The target was an AraC-like ligand binding domain-containing protein from bacteria.

Target sequence: MNKIDFKTFEREALASGHDEALERRWEPNSQQGTHSHPFDAEAVVVQGEMWLTCKGTTRHLLPGDTFTLERGELHEERYGPVGATYWVARRNAVKREQGASTPDEKSVL

Starting antibody Fv, with heavy (HC) and light (LC) chains each numbered sequentially: VH: QVQLQQSGPRLVRPSQTLSLTCAISGDSVTNSDDFWSWIRQSPSRGLEWLGRTAYAGSPYNEYAVSVKSRITVNPDTSRNQFTLQLNSVTPEDTALYYCARFSADDGPNIFDYWGQGTLVTVSS VL: QSALTQPASVSGSPGQSITISCTGTSSDVGRYNGVTWYQQHPDKAPKVLLYYVNKRPSGVSSRFSGSKSGNTASLTISGLQAEDQADYHCSSSASGGQYVFGGGTKLTVL

Backbone model:
């Protein structure tokens, strides 16, 4: 079991030139269809398990396993029966200012 | 709430450059969670994705293969807008042009906000 | 990447179910789990109906459902209503950083 906490991960990510670090928690058996982002991601699984499909290949990722995704890289994800948590460091990512979140639900419908 | 407001000329002569602007309110062109895109629509081709830009310290652009040699999409961070330039237009470029936001967050991966559309006619 | 193929038109009567197909290739629909359907009423911008093949945004009726098999995605509309008369567009991510749309389907409710 990795004993490094998120604050240490974040500090090291920022020191190495990443723009931000996040903890992402995923519900049991959830899935994310094919998508991409305009930022680069370097991540480590810290709890649970997931399957990452990228470039036609699916990797089964367990705590301690890492993955990287470049800007624009198409991928999809599936999460195990207890969900998963990963920590992700991003490059070319600028956080939205406080209160600027997008109201997807009402505007899309 | 996010709103996209388009502006630009509606008539362009062949061989010239089509230029359109999309002003953003309720969001920032610099947010790295989204792509800012141009899509056009014509009776013969339906909807056609032209390209997109994202800006987070440096521009990142992707363009449709069909227009790649003629298109530029630029963010304008000082005015919170982005532009389309399509060079060397022909009558085949006559279409209703939309700007749209493409949500790239881990939620939906969709065009969720659209501008009002600009009908551009390319006529000799 | 080539455009996705949809029927040009379909029609149905109120209360019926109809299905609109969207056929792509192994480089788009067949490869990615990212098919989106848009509904477009006259003089309006397209509106998201389904994403990730079969997920509905909040506020979209359960009468709309989606599926995919191989290179073909399908939109099914059950219990047709007059307001369903619109154009329907499918889309998919495609290899090489591309994004592709179908040609559109005009649905007429008789």
């Amino acid at each position: 079991m990795n004993k490094i906490d998120f604050k240490t991960f974040e500090r090291e990510a920022l020191a190495s030139g990443h723009d931000e670090a996040l903890e992402r928690r995923w519900e049991p058996n959830s899935q994310q269809g094919t998508h991409s982002h305009p930022f680069d991601a370097e991540a480590v699984v810290v709890q649970g398990e997931m399957w990452l499909t990228c470039k036609g290949t699916t990797r089964h990722l367990l705590p301690g396993d890492t993955f990287t995704l470049e800007r624009g890289e198409l991928h999809e994800e599936r999460y195990g029966p207890v969900g998963a948590t990963y920590w992700v460091a991003r490059r070319n990512a600028v956080k939205r200012e406080q209160g600027a979140s997008t109201p997807d639900e009402k505007s899309v419908l | 709430q996010v709103q996209l407001q388009q502006s630009g000329p509606r008539l362009v002569r062949p061989s010239q450059t089509l230029s359109l602007t999309c002003a953003i309110s309720g969001d920032s062109v610099t947010n790295s969670d989204d792509f800012w895109s141009w899509i056009r629509q014509s009776p013969s081709r339906g909807l056609e994705w032209l390209g997109r830009t994202a800006y987070a310290g440096s521009p990142y652009n992707e363009y449709a293969v069909s227009v790649k040699s003629r298109i530029t999409v630029n963010p304008d961070t000082s005015r919170n807008q982005f532009t389309l330039q399509l060079n060397s237009v022909t009558p085949e470029d006559t279409a209703l042009y939309y700007c749209a936001r493409f949500s790239a967050d881990d939620g939906p991966n969709i065009f969720d906000y659209w501008g009002q559309g600009t009908l551009v006619t390319v006529s000799s | 990447q080539s455009a996705l193929t949809q029927p040009a038109s379909v029609s149905g009567s109120p209360g019926q179910s109809i299905t609109i197909s969207c056929t792509g290739t192994s480089s788009d629909v067949g490869r990615y789990n990212g098919v989106t359907w848009y509904q477009q009423h006259p003089d309006k911008a397209p509106k998201v109906l389904l994403y990730y093949v079969n997920k509905r945004p909040s506020g979209v009726s359960s009468r709309f459902s989606g599926s995919k098999s191989g290179n073909t995605a399908s939109l099914t509309i059950s219990g047709l209503q007059a307001e369903d008369q619109a154009d329907y567009h499918c889309s998919s991510s495609a290899s090489g950083g591309q994004y592709v749309f179908g040609g559109g389907t005009k649905l007429t409710v008789l």

All structures and binding effects described here were predicted by computation, and none was measured.

The first variant, HC A56V+R101K, scored below the starting design, which remained the reference. In CDR-H2, alanine had packed against target N92, while valine also reached P38 and A93. The pose shifted, and LC S93 lost target L74. Position 101 in CDR-H3 made no steady contact with either side chain, but its effect could not be separated.

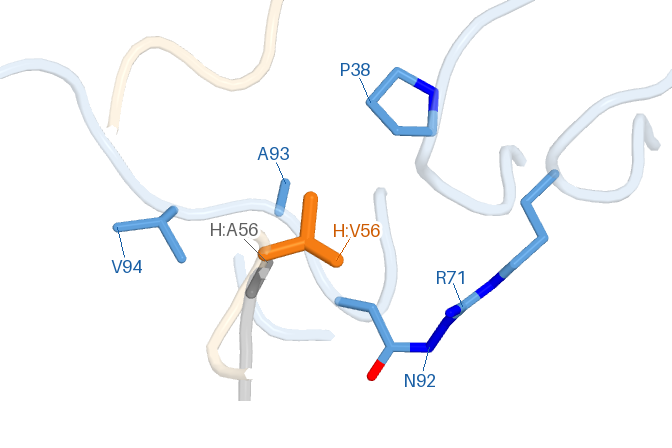
HC A56V beside target P38, R71, N92, A93 and V94, with the old side chain gray, the new one orange and the target blue. Here and below, any dashes link polar atoms that lie close in one sampled model; the discussion ignores those that don't recur across predictions.

HC A104L, in CDR-H3, scored below the reference. Alanine had only grazed target S36, H37 and P38. Leucine packed against H37, but the antibody shifted and lost contacts, including the salt bridge from HC D106 to target R24. The site probably had little spare room.

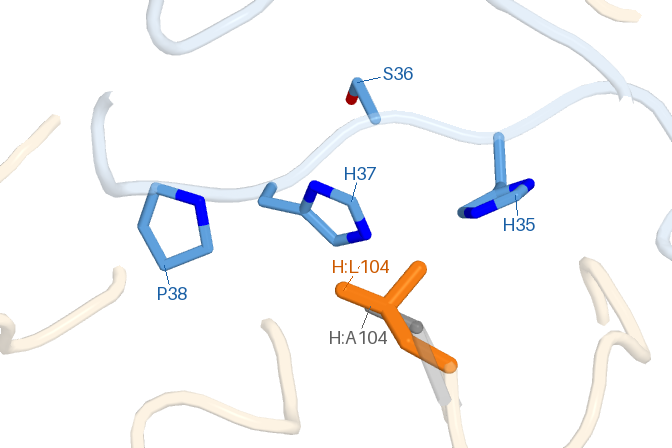
HC A104L with target H35, S36, H37 and P38, the old binder overlaid on the new pose.

HC S58T+D112T scored above the reference and replaced it. Threonine 58 in CDR-H2 retained a hydroxyl and kept serine's hydrogen bonds to target R71, while position 112 in CDR-H3 had no steady partner before or after. The pose shifted, but the contacts did not explain the gain.

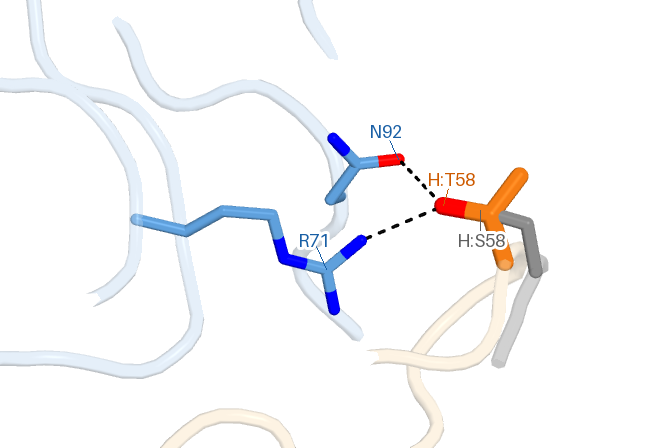
HC S58T with target R71 and N92.

Next came HC T112D+LC V29I, which scored above the reference and was carried forward, restoring the original aspartate. Neither HC 112 nor LC 29, in CDR-L1, engaged the target steadily, so the benefit was presumably indirect. Elsewhere, HC T58 gained a backbone hydrogen bond to target N92 as HC A56 lost its packing there.

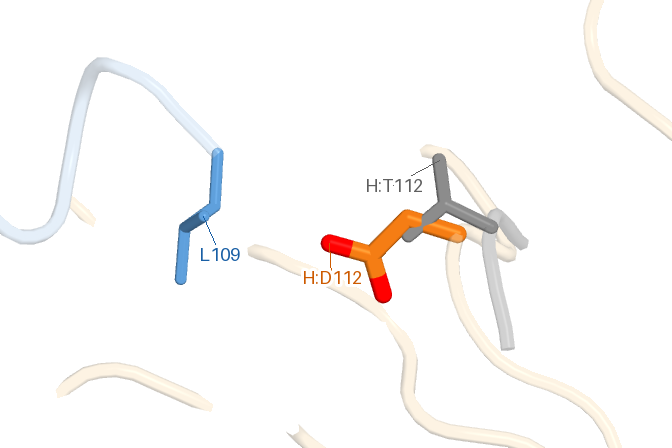
HC T112D with target L109.

HC D33E+LC Y32L scored far below the reference. The CDR-H1 aspartate had formed a salt bridge with target R96, and the CDR-L1 tyrosine had rested against target T34 and L74. The variant could not be placed reliably, so the longer acid, the missing ring or both might have been responsible.

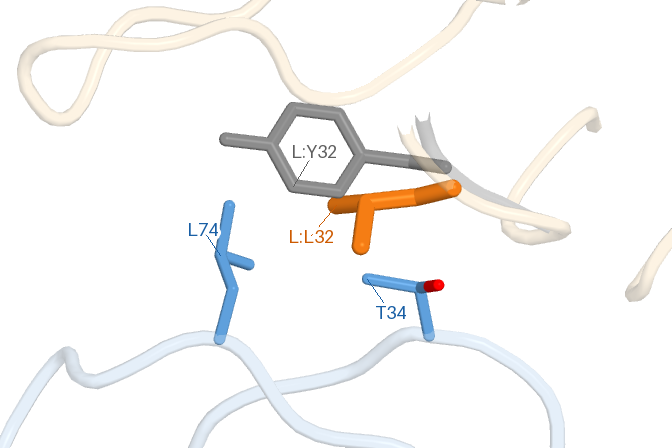
LC Y32L with target T34 and L74, the variant overlaid on the earlier pose.

With HC A56I+D106W, the design scored far below the reference. Isoleucine traded alanine's contacts with target R71 and V94 for packing against F39 and N92. In CDR-H3, tryptophan still touched target R24 but, being uncharged, could not keep the salt bridge. The pose moved, and HC T58 lost its hydrogen bonds to the target.

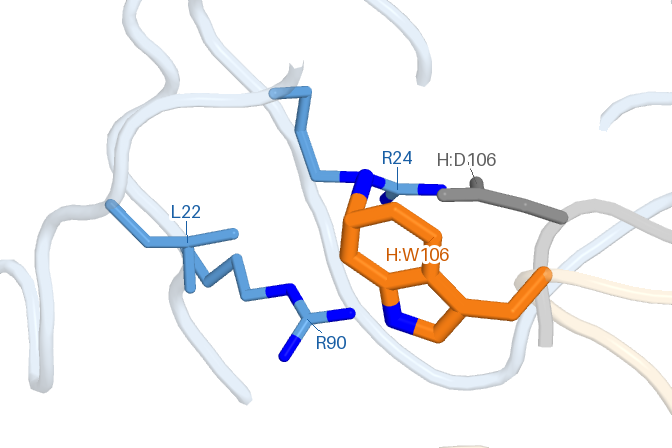
HC D106W with target L22, R24 and R90, the old binder overlaid on the new pose.

The single mutation LC S93P, in CDR-L3, scored above the reference and was kept. Serine had packed against target L74 alone, whereas proline reached T34 as well. Its compact nonpolar ring probably suited the methyl groups of these residues. HC A56 also regained contact with target N92.

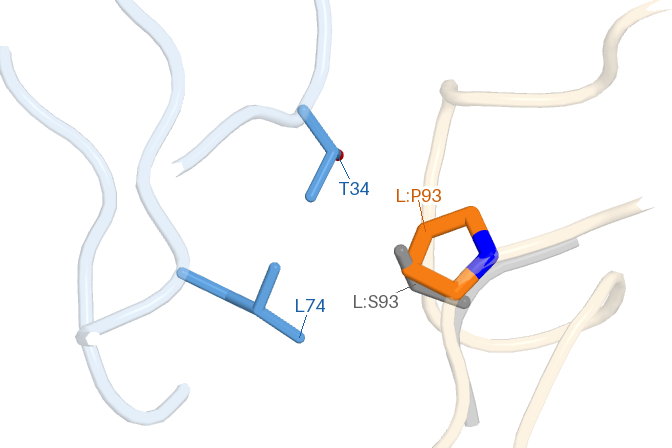
LC S93P with target T34 and L74.

On its own, HC A56V scored below the new reference. Valine added target P38 to the existing N92 contact, but the antibody shifted and HC T58 lost its hydrogen bonds to target R71 and N92. Every larger residue tried at HC 56 came with a displaced pose, suggesting that a branched side chain crowded this spot.

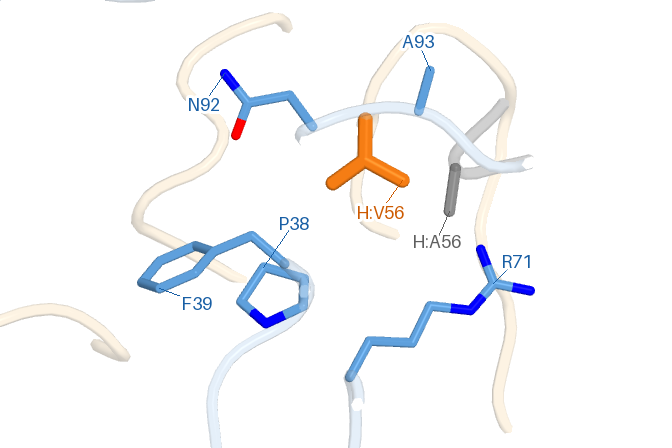
HC A56V with target P38, F39, R71, N92 and A93.

HC P59Y, in CDR-H2, scored far below the reference. Proline had only brushed target R71, and tyrosine found no steady partner, yet the antibody adopted a different pose. Proline restricts the backbone, so it may have shaped the loop for its neighbors HC T58 and Y60.

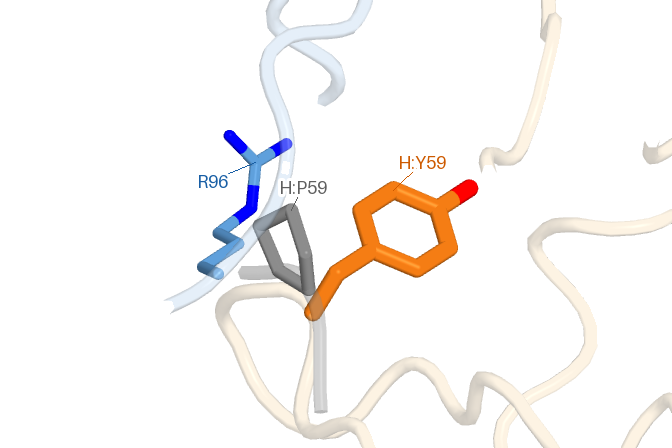
HC P59Y with target R96, the old binder overlaid on the new pose.

In CDR-L1, LC N33I scored below the reference. The backbone hydrogen bonds to target T34 survived, but asparagine's hydrogen bond to E76 gave way to packing against G33 and E76. A hydrocarbon was probably a poorer neighbor for that carboxylate than an amide.

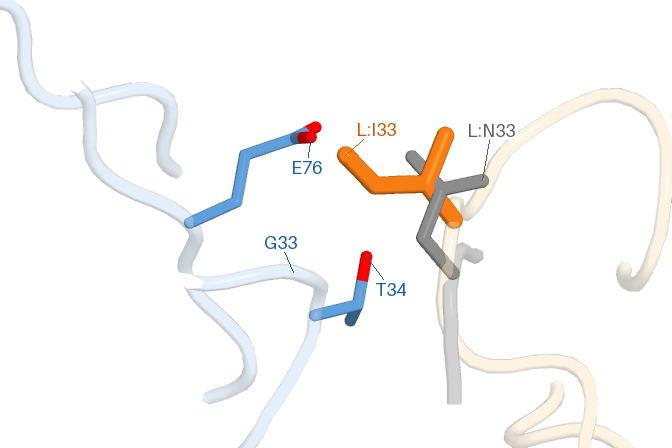
LC N33I with target G33, T34 and E76.

The variant carrying LC Y52K scored far below the reference. This CDR-L2 tyrosine had hydrogen-bonded to target Q32 and H35 while lying against Q32 and G33. No dependable pose emerged with lysine, whose flexible, charged chain presumably could not replace a flat ring bearing a hydroxyl.

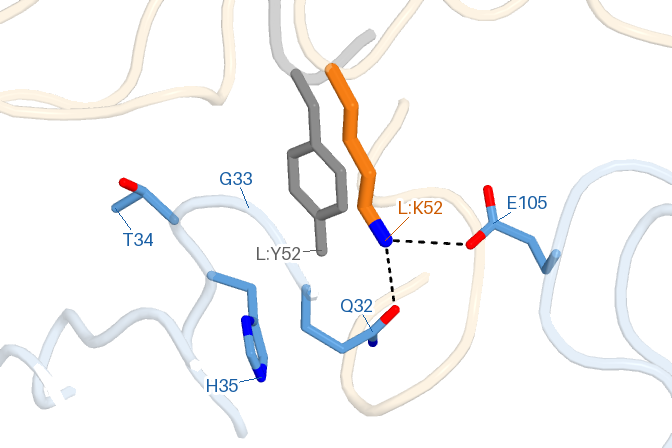
LC Y52K with target Q32, G33, T34, H35 and E105.

HC Y60Q+LC Y52T scored far below the reference. HC Y60, in CDR-H2, had hydrogen-bonded to the backbone of target R71 and packed against R71 and G72. Glutamine merely skimmed target P38 and R71, and threonine at LC 52 hardly reached target G33. New salt bridges formed in the shifted pose but apparently did not compensate for the two tyrosines and the lost hydrogen bonds of HC T58.

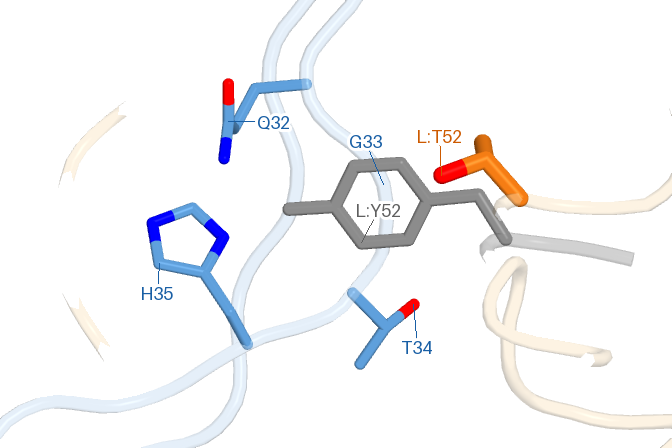
LC Y52T with target Q32, G33, T34 and H35.

The pair HC T58E+N109Q scored below the reference. Glutamate gave up threonine's hydrogen bonds to target R71 and N92. In CDR-H3, glutamine stayed against target H35 but lost asparagine's bond to the S36 backbone. Either longer side chain may have carried its polar group out of position.

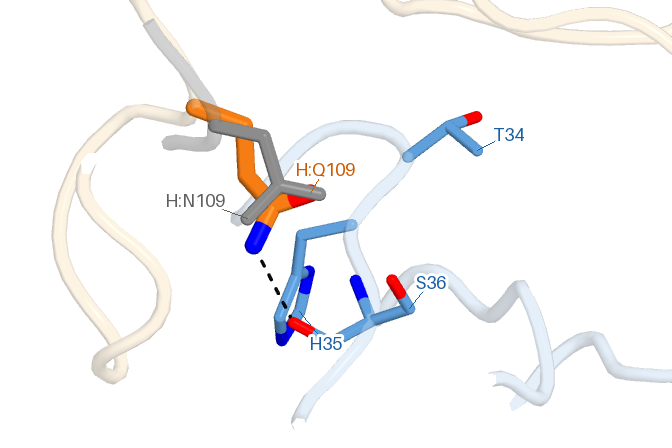
HC N109Q with target T34, H35 and S36.

HC N31G+N109Y scored about level with the reference and was not kept. In CDR-H1, glycine lost asparagine's packing against target R96. Tyrosine 109 kept the contact with target H35, still hydrogen-bonded to S36 and now packed against it too. A loss and a gain may have cancelled, or both mutations may have been neutral.

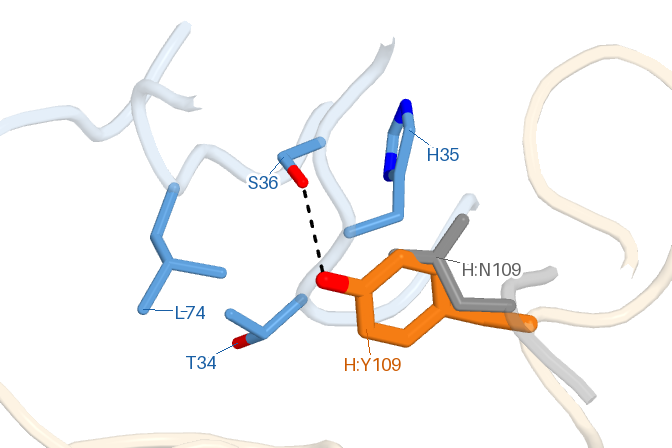
HC N109Y with target T34, H35, S36 and L74.

HC P59Q+D106Y scored below the reference. Aspartate 106 had only faint contact with target Q32 and V108 in this reference, whereas tyrosine packed against R24 and hydrogen-bonded to it. Glutamine 59 made no steady contact, however, and HC T58 lost its backbone bond to target R71, consistent with proline having supported the loop.

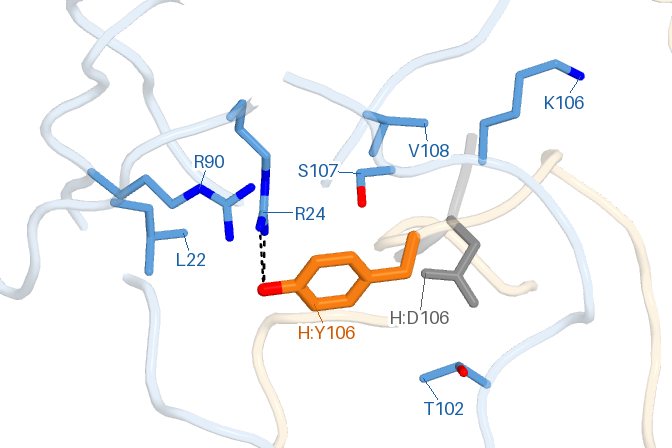
HC D106Y with target L22, R24, R90, T102, K106, S107 and V108.

The best design overall carried HC S58T+LC V29I+LC S93P. It scored far above the start, and its interface was predicted with confidence.

Final sequence: VH: QVQLQQSGPRLVRPSQTLSLTCAISGDSVTNSDDFWSWIRQSPSRGLEWLGRTAYAGTPYNEYAVSVKSRITVNPDTSRNQFTLQLNSVTPEDTALYYCARFSADDGPNIFDYWGQGTLVTVSS VL: QSALTQPASVSGSPGQSITISCTGTSSDIGRYNGVTWYQQHPDKAPKVLLYYVNKRPSGVSSRFSGSKSGNTASLTISGLQAEDQADYHCSSPASGGQYVFGGGTKLTVL

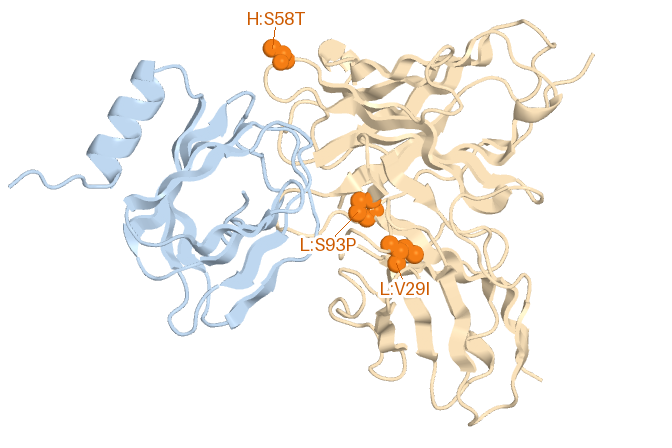
The final complex, with the target pale blue, the binder pale orange and side chains that differ from the start as orange spheres.

The predictions favored a binder that covered target Q32 to P38 and R71 to L74 with rings and short polar side chains. That meant tyrosines at LC 32, LC 52 and HC 60, although only LC 52 was tested alone, and proline at LC 93 against target T34 and L74. It also meant an amide at LC 33 for target E76 and a small hydroxyl side chain at HC 58 for target R71 and N92. In the final model, HC F35 lay against target H37 and P38, and HC D27 and D34 paired with target R96, though these positions were never varied. HC 109, against target H35 and S36, appeared to accept asparagine or tyrosine.

The predictions disfavored added bulk at HC 56 or 104, replacing the proline at HC 59, and removing the interface tyrosines. Extra packing generally did not pay when it cost established hydrogen bonds or salt bridges.